# Fitting a minibinder to a Paenibacillus phosphoesterase

A protein surface that mixes exposed hydrophobic groups with charges of both signs makes competing demands. A binder has to cover the greasy parts while giving the polar groups partners to replace the water they lose. The site here, on the putative phosphoesterase DQG23_18055 from Paenibacillus, includes a loop rich in leucine and proline, a helix carrying aspartates, and a patch of arginine and histidine.

Target sequence: MKFGIACFPSKEVQDFANSYRKRYDPHYSLIQPHLTIREAEEWSSGRLKEAVAHLELAVKTLSPFTVRFNRFSSLLPGSAVIYLALEDPEPFIRCHEALCAGPLTEASKSYRFHPHLTIGQQLGHDEANDILASLRKIPVSLSATIDRIHMLYQTENDAWTVHQTFLFGRT

Starting minibinder, 80 residues: MELTEEEKKEISKDFPEGLSISIDKEGRVLIFNEFTGETIIVPLSDKKLVRSVKRYLRNNLEYFSPRSQEIARRILRRLR

This is the structural model for those sequences.
């Protein structure tokens, strides 16, 4: 069974994102607007138990934080993905570092964690270039407070459902 | 025709976060993605990818610094 870890932003951010996701993201009906903390993997029941135990401890070291989405961006010209970008990704980077440690340490990687909120994917490159050119003109200023993470699993219908929610610690 | 490290840094300031573009010793255009660790060689035979890179550069030139515009035009000439 596939399990992943994500944050859900505020209702205001989700509603804004969904006004674009319904047109540009084929996953619109499968998962709500989110920022991925750890990509989904197949986990055994033993691995799941280990991960839950780790996360219950790790989230206590985190405090709630506020982030701001300030622009549309993309992975063009490399990939035809369009997303809402964070003004300052550092709070999510620290969150990822704390959670993806110990038994959840990721394999050695030559890449950097990129917190973002996808609003378009599986697009043709010509289409994505046109969409980005238009969306760059739209100002974005949306804030969300993040105080928890969600472990998600994929159902038989390819939709993602919350397995468990983990609340951050207090200051 | 290879971009220097200074030229790569300059145009990367105007490229999307985590992406960089360069020209290697063989004159090939490369895109590096820090978030995946992947380097894409833009082959002239891949007409769709070549068109996408050209459209991205042309659509965004007005937002680039004058120095980055010069570098972008060199890349566009390599993709003809």
């Amino acid at each position: 069974m596939k399990f992943g870890i994500a944050c859900f932003p505020s209702k205001e951010v989700q509603d804004f994102a969904n006004s674009y996701r319904k047109r540009y993201d084929p996953h619109y009906s499968l998962i709500q607007p989110h920022l991925t903390i750890r990509e989904a993997e197949e986990w055994s029941s033993g691995r799941l138990k280990e991960a839950v135990a780790h996360l219950e401890l790790a989230v206590k070291t985190l405090s709630p934080f506020t982030v701001r989405f300030n622009r549309f961006s993309s992975l063009l010209p490399g990939s035809a993905v369009i997303y809402l970008a964070l003004e300052d990704p550092e709070p999510f980077i620290r969150c990822h570092e704390a959670l993806c440690a110990g038994p959840l340490t990721e394999a050695s990687k030559s890449y950097r964690f990129h917190p973002h909120l996808t609003i378009g994917q599986q697009l043709g490159h010509d289409e994505a270039n046109d969409i980005l050119a238009s969306l760059r003109k739209i100002p974005v200023s949306l804030s969300a407070t993040i105080d928890r993470i969600h472990m998600l699993y994929q159902t038989e219908n390819d939709a993602w459902t919350v397995h468990q929610t983990f609340l951050f610690g207090r200051t | 025709m290879e971009l220097t490290e200074e030229e790569k840094k300059e145009i990367s300031k105007d490229f999307p976060e985590g992406l960089s573009i360069s020209i290697d010793k063989e004159g090939r255009v490369l895109i590096f993605n820090e978030f995946t660790g992947e380097t894409i060689i833009v082959p002239l035979s891949d007409k769709k990818l070549v068109r996408s890179v050209k459209r991205y550069l042309r659509n965004n030139l007005e937002y680039f610094s004058p120095r980055s515009q010069e570098i972008a035009r060199r890349i566009l000439r390599r993709l003809r």

The binder's second helix lies against the target helix spanning His125 to Arg136. Hydrophobic binder residues gather around the target's Leu75–Gly78 loop, while two binder loops reach the target's Arg71, Arg112 and His114.

Every structure and outcome here is a prediction, with no experimental measurement behind it. Each candidate carries substitutions chosen by a script and is compared with the parent, the best design so far.

## The binder's loops and second helix

If the binder takes on F15Y+L19S+F35I+R51A, its engagement with the target will likely be severely impaired. In the parent, Phe15 and Leu19 cover target Pro77 and Leu75, Phe35 rests against target Arg112 and His114, and Arg51 pairs with target Asp126. The replacements make glancing contacts at most, the binder shifts, and its salt bridges to Arg112 disappear. No single substitution can be blamed.

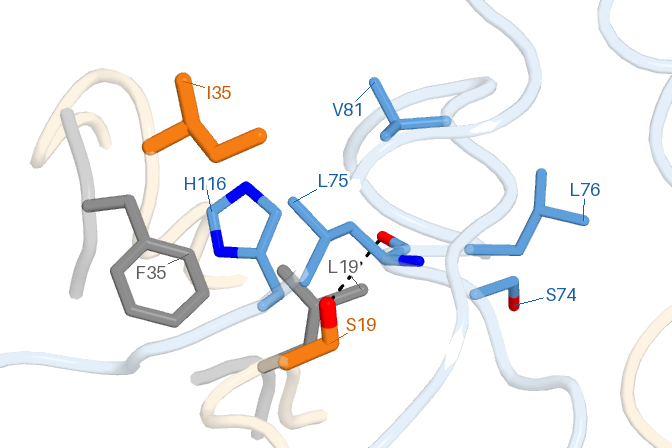
F35I and L19S near target Ser74, Leu76 and Val81, with the old binder laid onto the new pose, old side chains in gray, new ones in orange and target residues in blue. Each close-up shows one of several predicted models, with close polar atoms joined by dashes; the text counts only contacts that most of the models share.

What F35V is predicted to produce is much weaker binding. With a short, branched valine replacing the ring that lies against target Arg112 and His114, the binder has no well-defined position on the target. Valine probably cannot reach far enough to cover that surface.

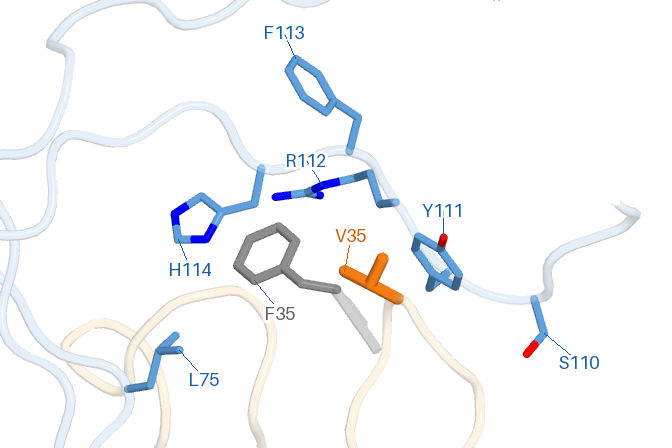
F35V laid onto the parent's pose, beside target Tyr111, Arg112 and His114.

In the L19K+R51L+Y56L+Y63F variant, predicted recognition of the target is far poorer than in the parent. The binder gives up its salt bridge from Arg51 to target Asp126, along with the Tyr56 ring that spans target Leu76, Pro77 and Leu132. Either loss could matter, but no reliable complex emerges to distinguish them from the other changes.

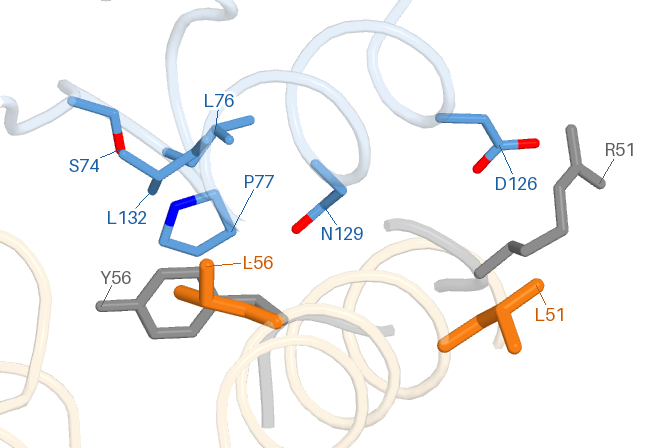
Y56L and R51L with target Leu76, Pro77, Asp126, Asn129 and Leu132.

With L49N, engagement will likely suffer badly. Binder Leu49 only grazes target Pro77 and His125, so its contacts do not explain why the variant cannot be placed with confidence. Perhaps the leucine helps support the second helix, a job for which polar asparagine is poorly suited.

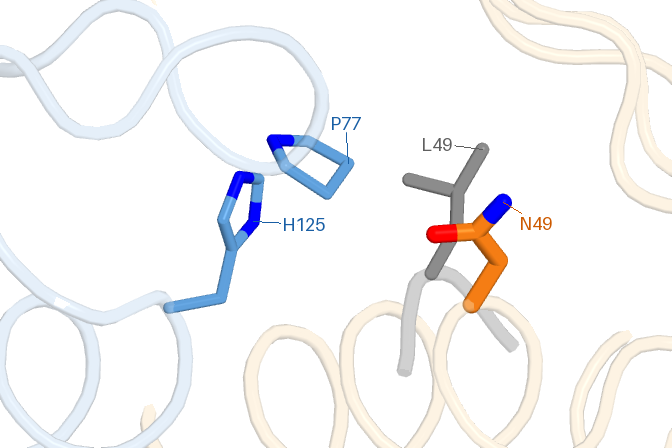
L49N next to target Pro77 and His125.

The expected result of E17D+E34D+Y56F+N59R is much weaker binding. The parent's Glu17 pairs with target Arg71 and Arg112, and its Glu34 also pairs with Arg112. Aspartate keeps the charge but is one carbon shorter, which may strain these salt bridges. The binder also loses the Tyr56 hydroxyl and gains a bulky Arg59, and without a dependable pose the cause remains open.

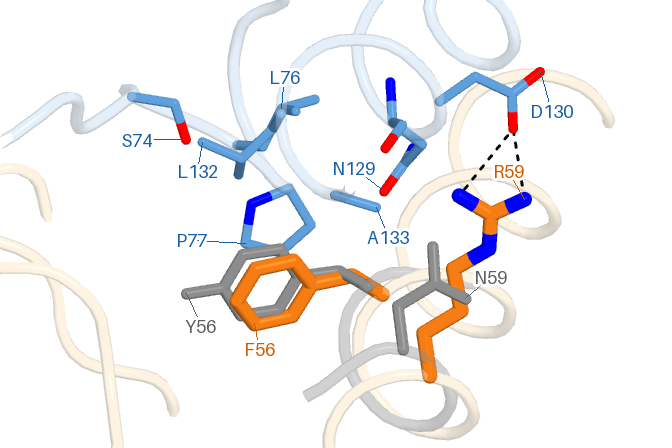
Y56F and N59R among target Leu76, Pro77, Asn129, Leu132 and Ala133.

For F35S, computed recognition falls far below the parent's. Small, polar serine offers little to replace the ring against target Arg112 and His114, and the binder again finds no settled position. Together with the valine result, this suggests that size matters here.

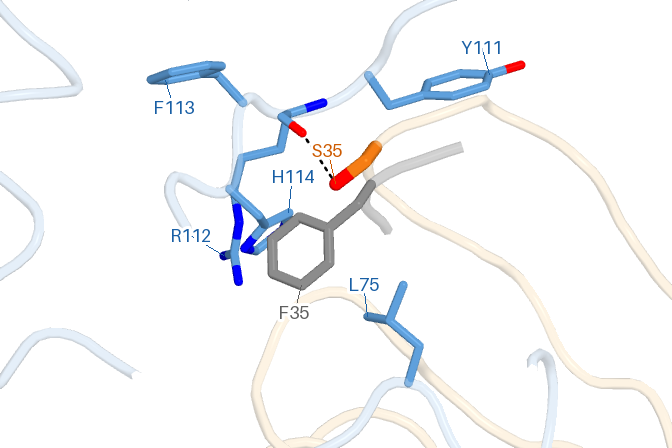
F35S beside target Tyr111, Arg112 and His114.

## Around the target's leucine and proline loop

If the binder adopts F15V+L19M+F35V+V53I, its engagement will likely be greatly impaired. All the replacements are hydrophobic, but they reshape the side chains that meet target Leu75, Pro77 and His114, and no convincing complex results. Since F35V is damaging alone, this candidate says little about the other substitutions.

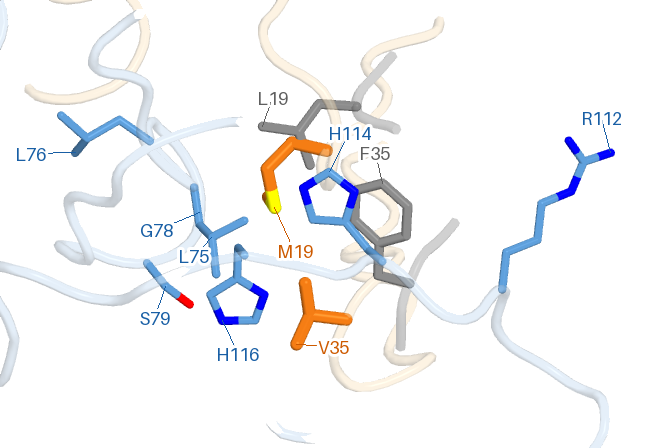
F35V and L19M with target Leu75, Leu76, Arg112 and His114.

What L19Q yields, by prediction, is tighter binding. On the binder's first strand, Leu19 leans against target Leu75, whereas glutamine forms a hydrogen bond to the backbone of target Leu76. Even a greasy loop has polar backbone groups, and satisfying one plausibly helps.

Elsewhere, binder Ser52 and Asn59 gain hydrogen bonds to the backbones of target Pro77 and Asn129, respectively. Binder Ile31 and Ile40 lose their loop contacts, and Glu17 lets go of target Arg112. This candidate becomes the parent.

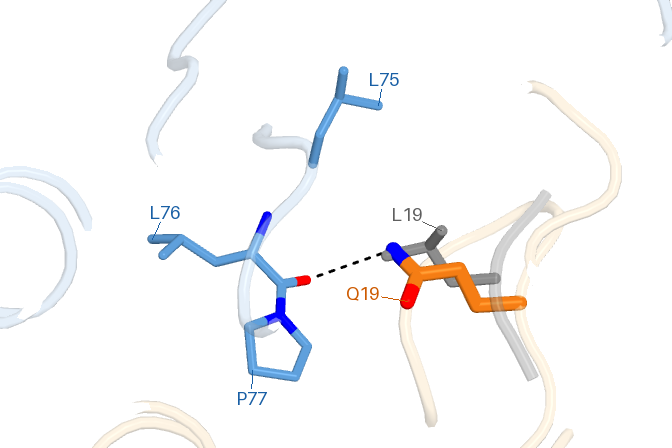
L19Q alongside target Leu75, Leu76 and Pro77.

## The charged flanks

In the E34G+K48T+L49M+R51A variant, modelled recognition is far poorer than in the new parent. Binder Gly34 keeps the backbone hydrogen bond to target Arg112 but cannot form the salt bridge. The helix substitutions remove contacts with target His125, Gly78 and Asp126. Losing charge pairs on both flanks is a plausible cause, though neither loss is tested alone.

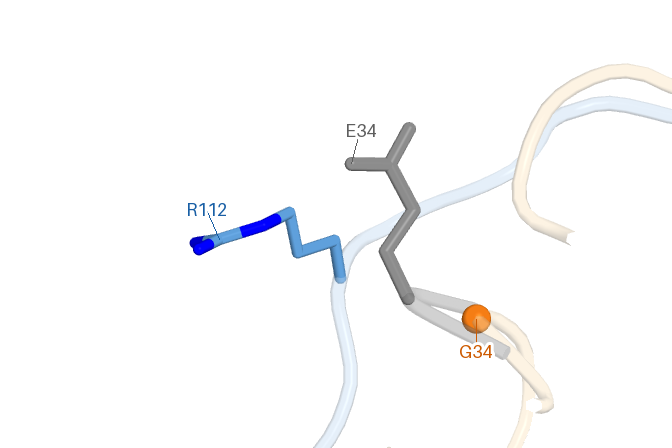
E34G opposite target Arg112.

Given E17D+F35D+V42I+N60Q, the binder will likely engage much less well. Its acidic side chain facing target Arg71 is shortened, its ring against target His114 becomes a small carboxylate, and its amide bonded to target Arg136 is lengthened. Binder Val42 has no lasting target contact to lose. No trustworthy pose appears, as with valine or serine at position 35.

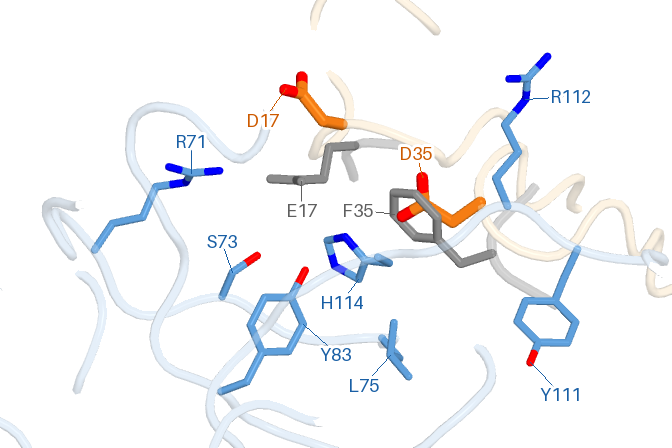
E17D and F35D laid onto the parent's pose, near target Arg71, Ser73, Arg112 and His114.

F35R on its own is predicted to produce much weaker binding. Arginine is long enough to keep touching target His114, but it brings positive charge to an already basic patch, which may be costly. The hydrogen bonds from binder Ser52 and Asn59 to the target backbone also vanish, although some loop packing returns.

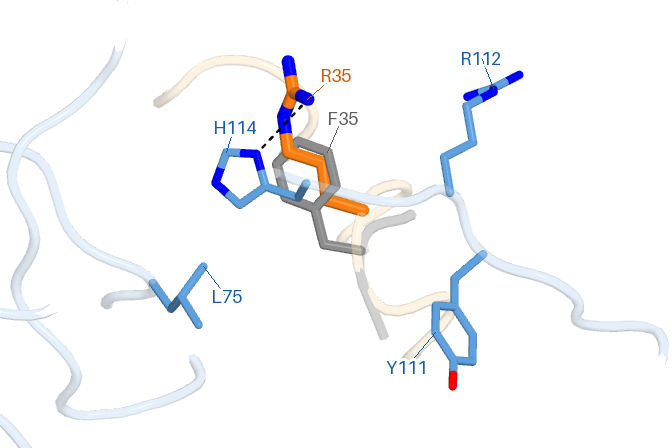
F35R with target Leu75, Tyr111, Arg112 and His114.

In the N60D variant, expected recognition is far poorer than in the parent. Binder Asn60 hydrogen bonds to target Arg136, and aspartate turns this into a salt bridge, so the local contact does not explain the result. Binder Ser52 and Asn59 do lose contacts with target Pro77 and Ala133. An exposed charge pair competes with water and may repay too little to offset that.

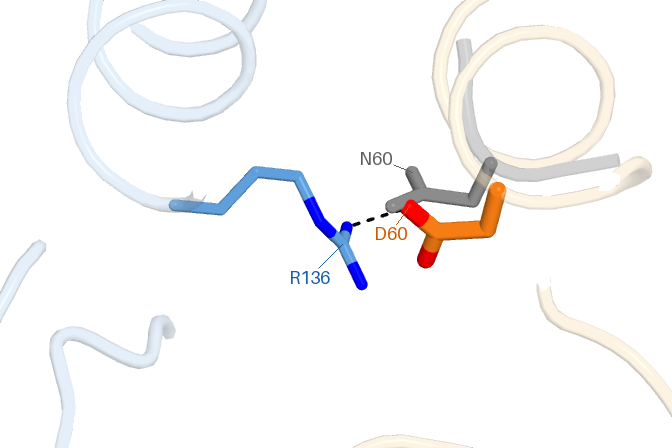
N60D facing target Arg136.

## The binder's strands and connecting loops

If the binder takes on D46N, its engagement will likely be enhanced. Neither residue at this loop position makes a persistent contact with the target, so the contacts offer no explanation. Removing a negative charge might alter the loop's conformation or longer-range electrostatics. Asn46 joins Gln19 in the parent.

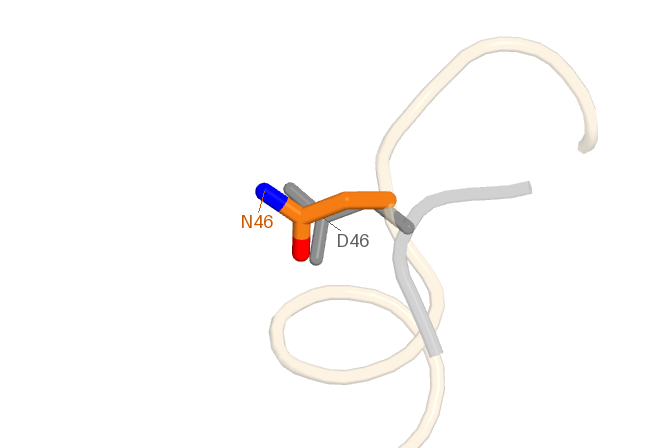
D46N, with no target residue close enough to be drawn.

The computed effect of N33D+I40A+L49F+R51K is much weaker binding. Binder Ala40 no longer reaches target Pro77, and Phe49 only brushes the target where leucine sits against its Gly78 and His125. Binder Lys51 keeps arginine's charge but loses the salt bridge to target Asp126, while position 33 stays marginal. The combined loss of packing and charge pairing probably matters.

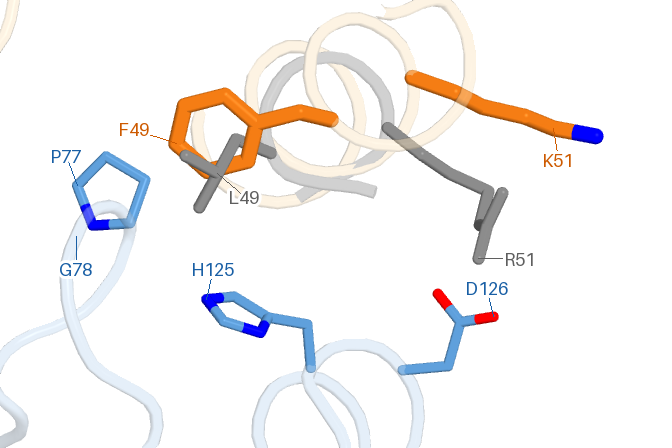
L49F and R51K near target Pro77, Gly78, His125 and Asp126.

In the F35R+E38R+I40V+N60L variant, predicted recognition is improved over the parent. Binder position 38 trades a hydrogen bond to target Ser79 for packing against target Tyr111, a ring that suits arginine's long, flat-ended side chain. Binder Val40 stays on target Pro77, Leu60 only skims target Arg136, and Arg35 touches target His114 despite the like charge of Arg71 nearby. Binder Glu17 gains a hydrogen bond to target Ser73, while Phe15 leaves target Pro77.

Since F35R alone is harmful in an earlier parent, its new surroundings apparently accommodate or outweigh it. No substitution can claim the gain individually, and all four are carried forward.

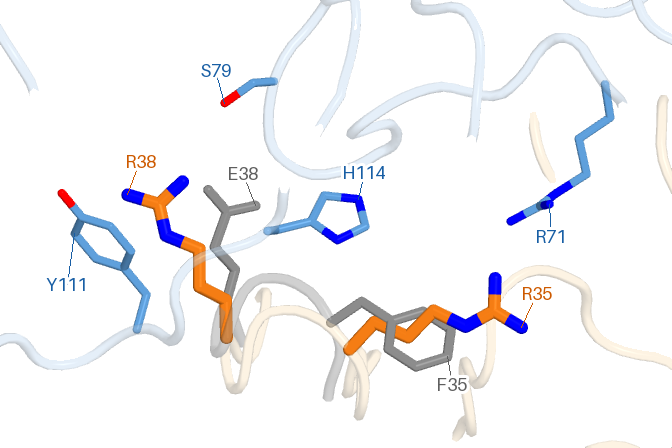
F35R and E38R with target Arg71, Ser79, Tyr111 and His114, the old binder laid onto the new pose.

What E17G is expected to produce is much weaker binding. Glycine removes the side chain that pairs with target Arg71 and hydrogen bonds to target Ser73, and the binder can no longer be placed reliably. The glutamate probably anchors this loop, and glycine's flexibility may compound the loss. The parent keeps Glu17.

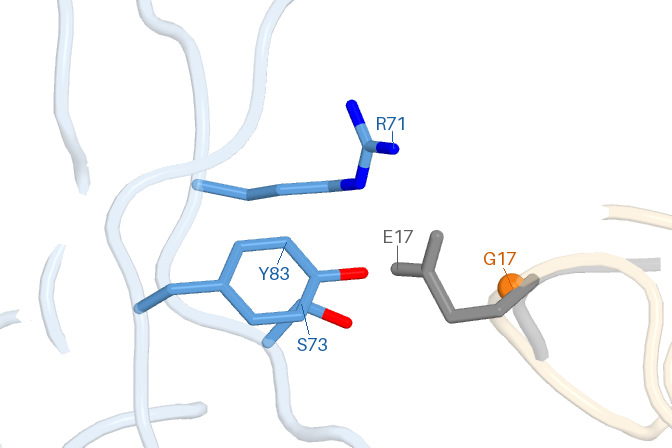
E17G laid onto the parent's pose, beside target Arg71, Ser73 and Tyr83.

## The whole interface

The best design carries L19Q+F35R+E38R+I40V+D46N+N60L and is predicted to bind far better than the starting minibinder.

Final sequence: MELTEEEKKEISKDFPEGQSISIDKEGRVLIFNERTGRTVIVPLSNKKLVRSVKRYLRNLLEYFSPRSQEIARRILRRLR

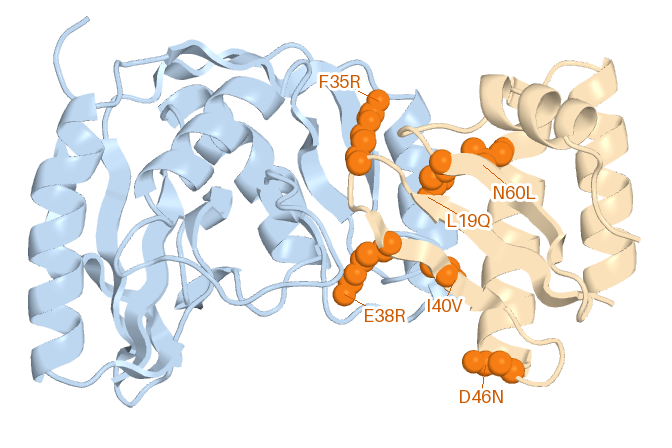
The final complex, with the target in pale blue, the binder in pale orange and side chains that differ from the start as orange spheres.

Along the target helix, the predictions favor a binder with Arg51 and Arg55 facing the aspartates, and with polar Ser52 and Asn59 bonding to target Asn129. Every candidate that replaces Arg51 fares badly, though always alongside other substitutions. Around the target's Leu76 and Pro77, they favor packing from binder Ile31, Val40, Val53 and aromatic Tyr56, with the Gln19 amide meeting the loop's backbone.

At the basic patch, the favored binder has an acidic Glu17 for target Arg71, backbone hydrogen bonds from Glu34 and Thr36 to target Arg112, and Arg38 against target Tyr111. Position 35 appears to need enough reach for target His114, supplied by phenylalanine or, only in the final combination, arginine.

The predictions argue against small residues at binder position 35, glycine at 17, asparagine at 49 and aspartate at 60. Away from the contact surface, they prefer neutral asparagine to aspartate at 46.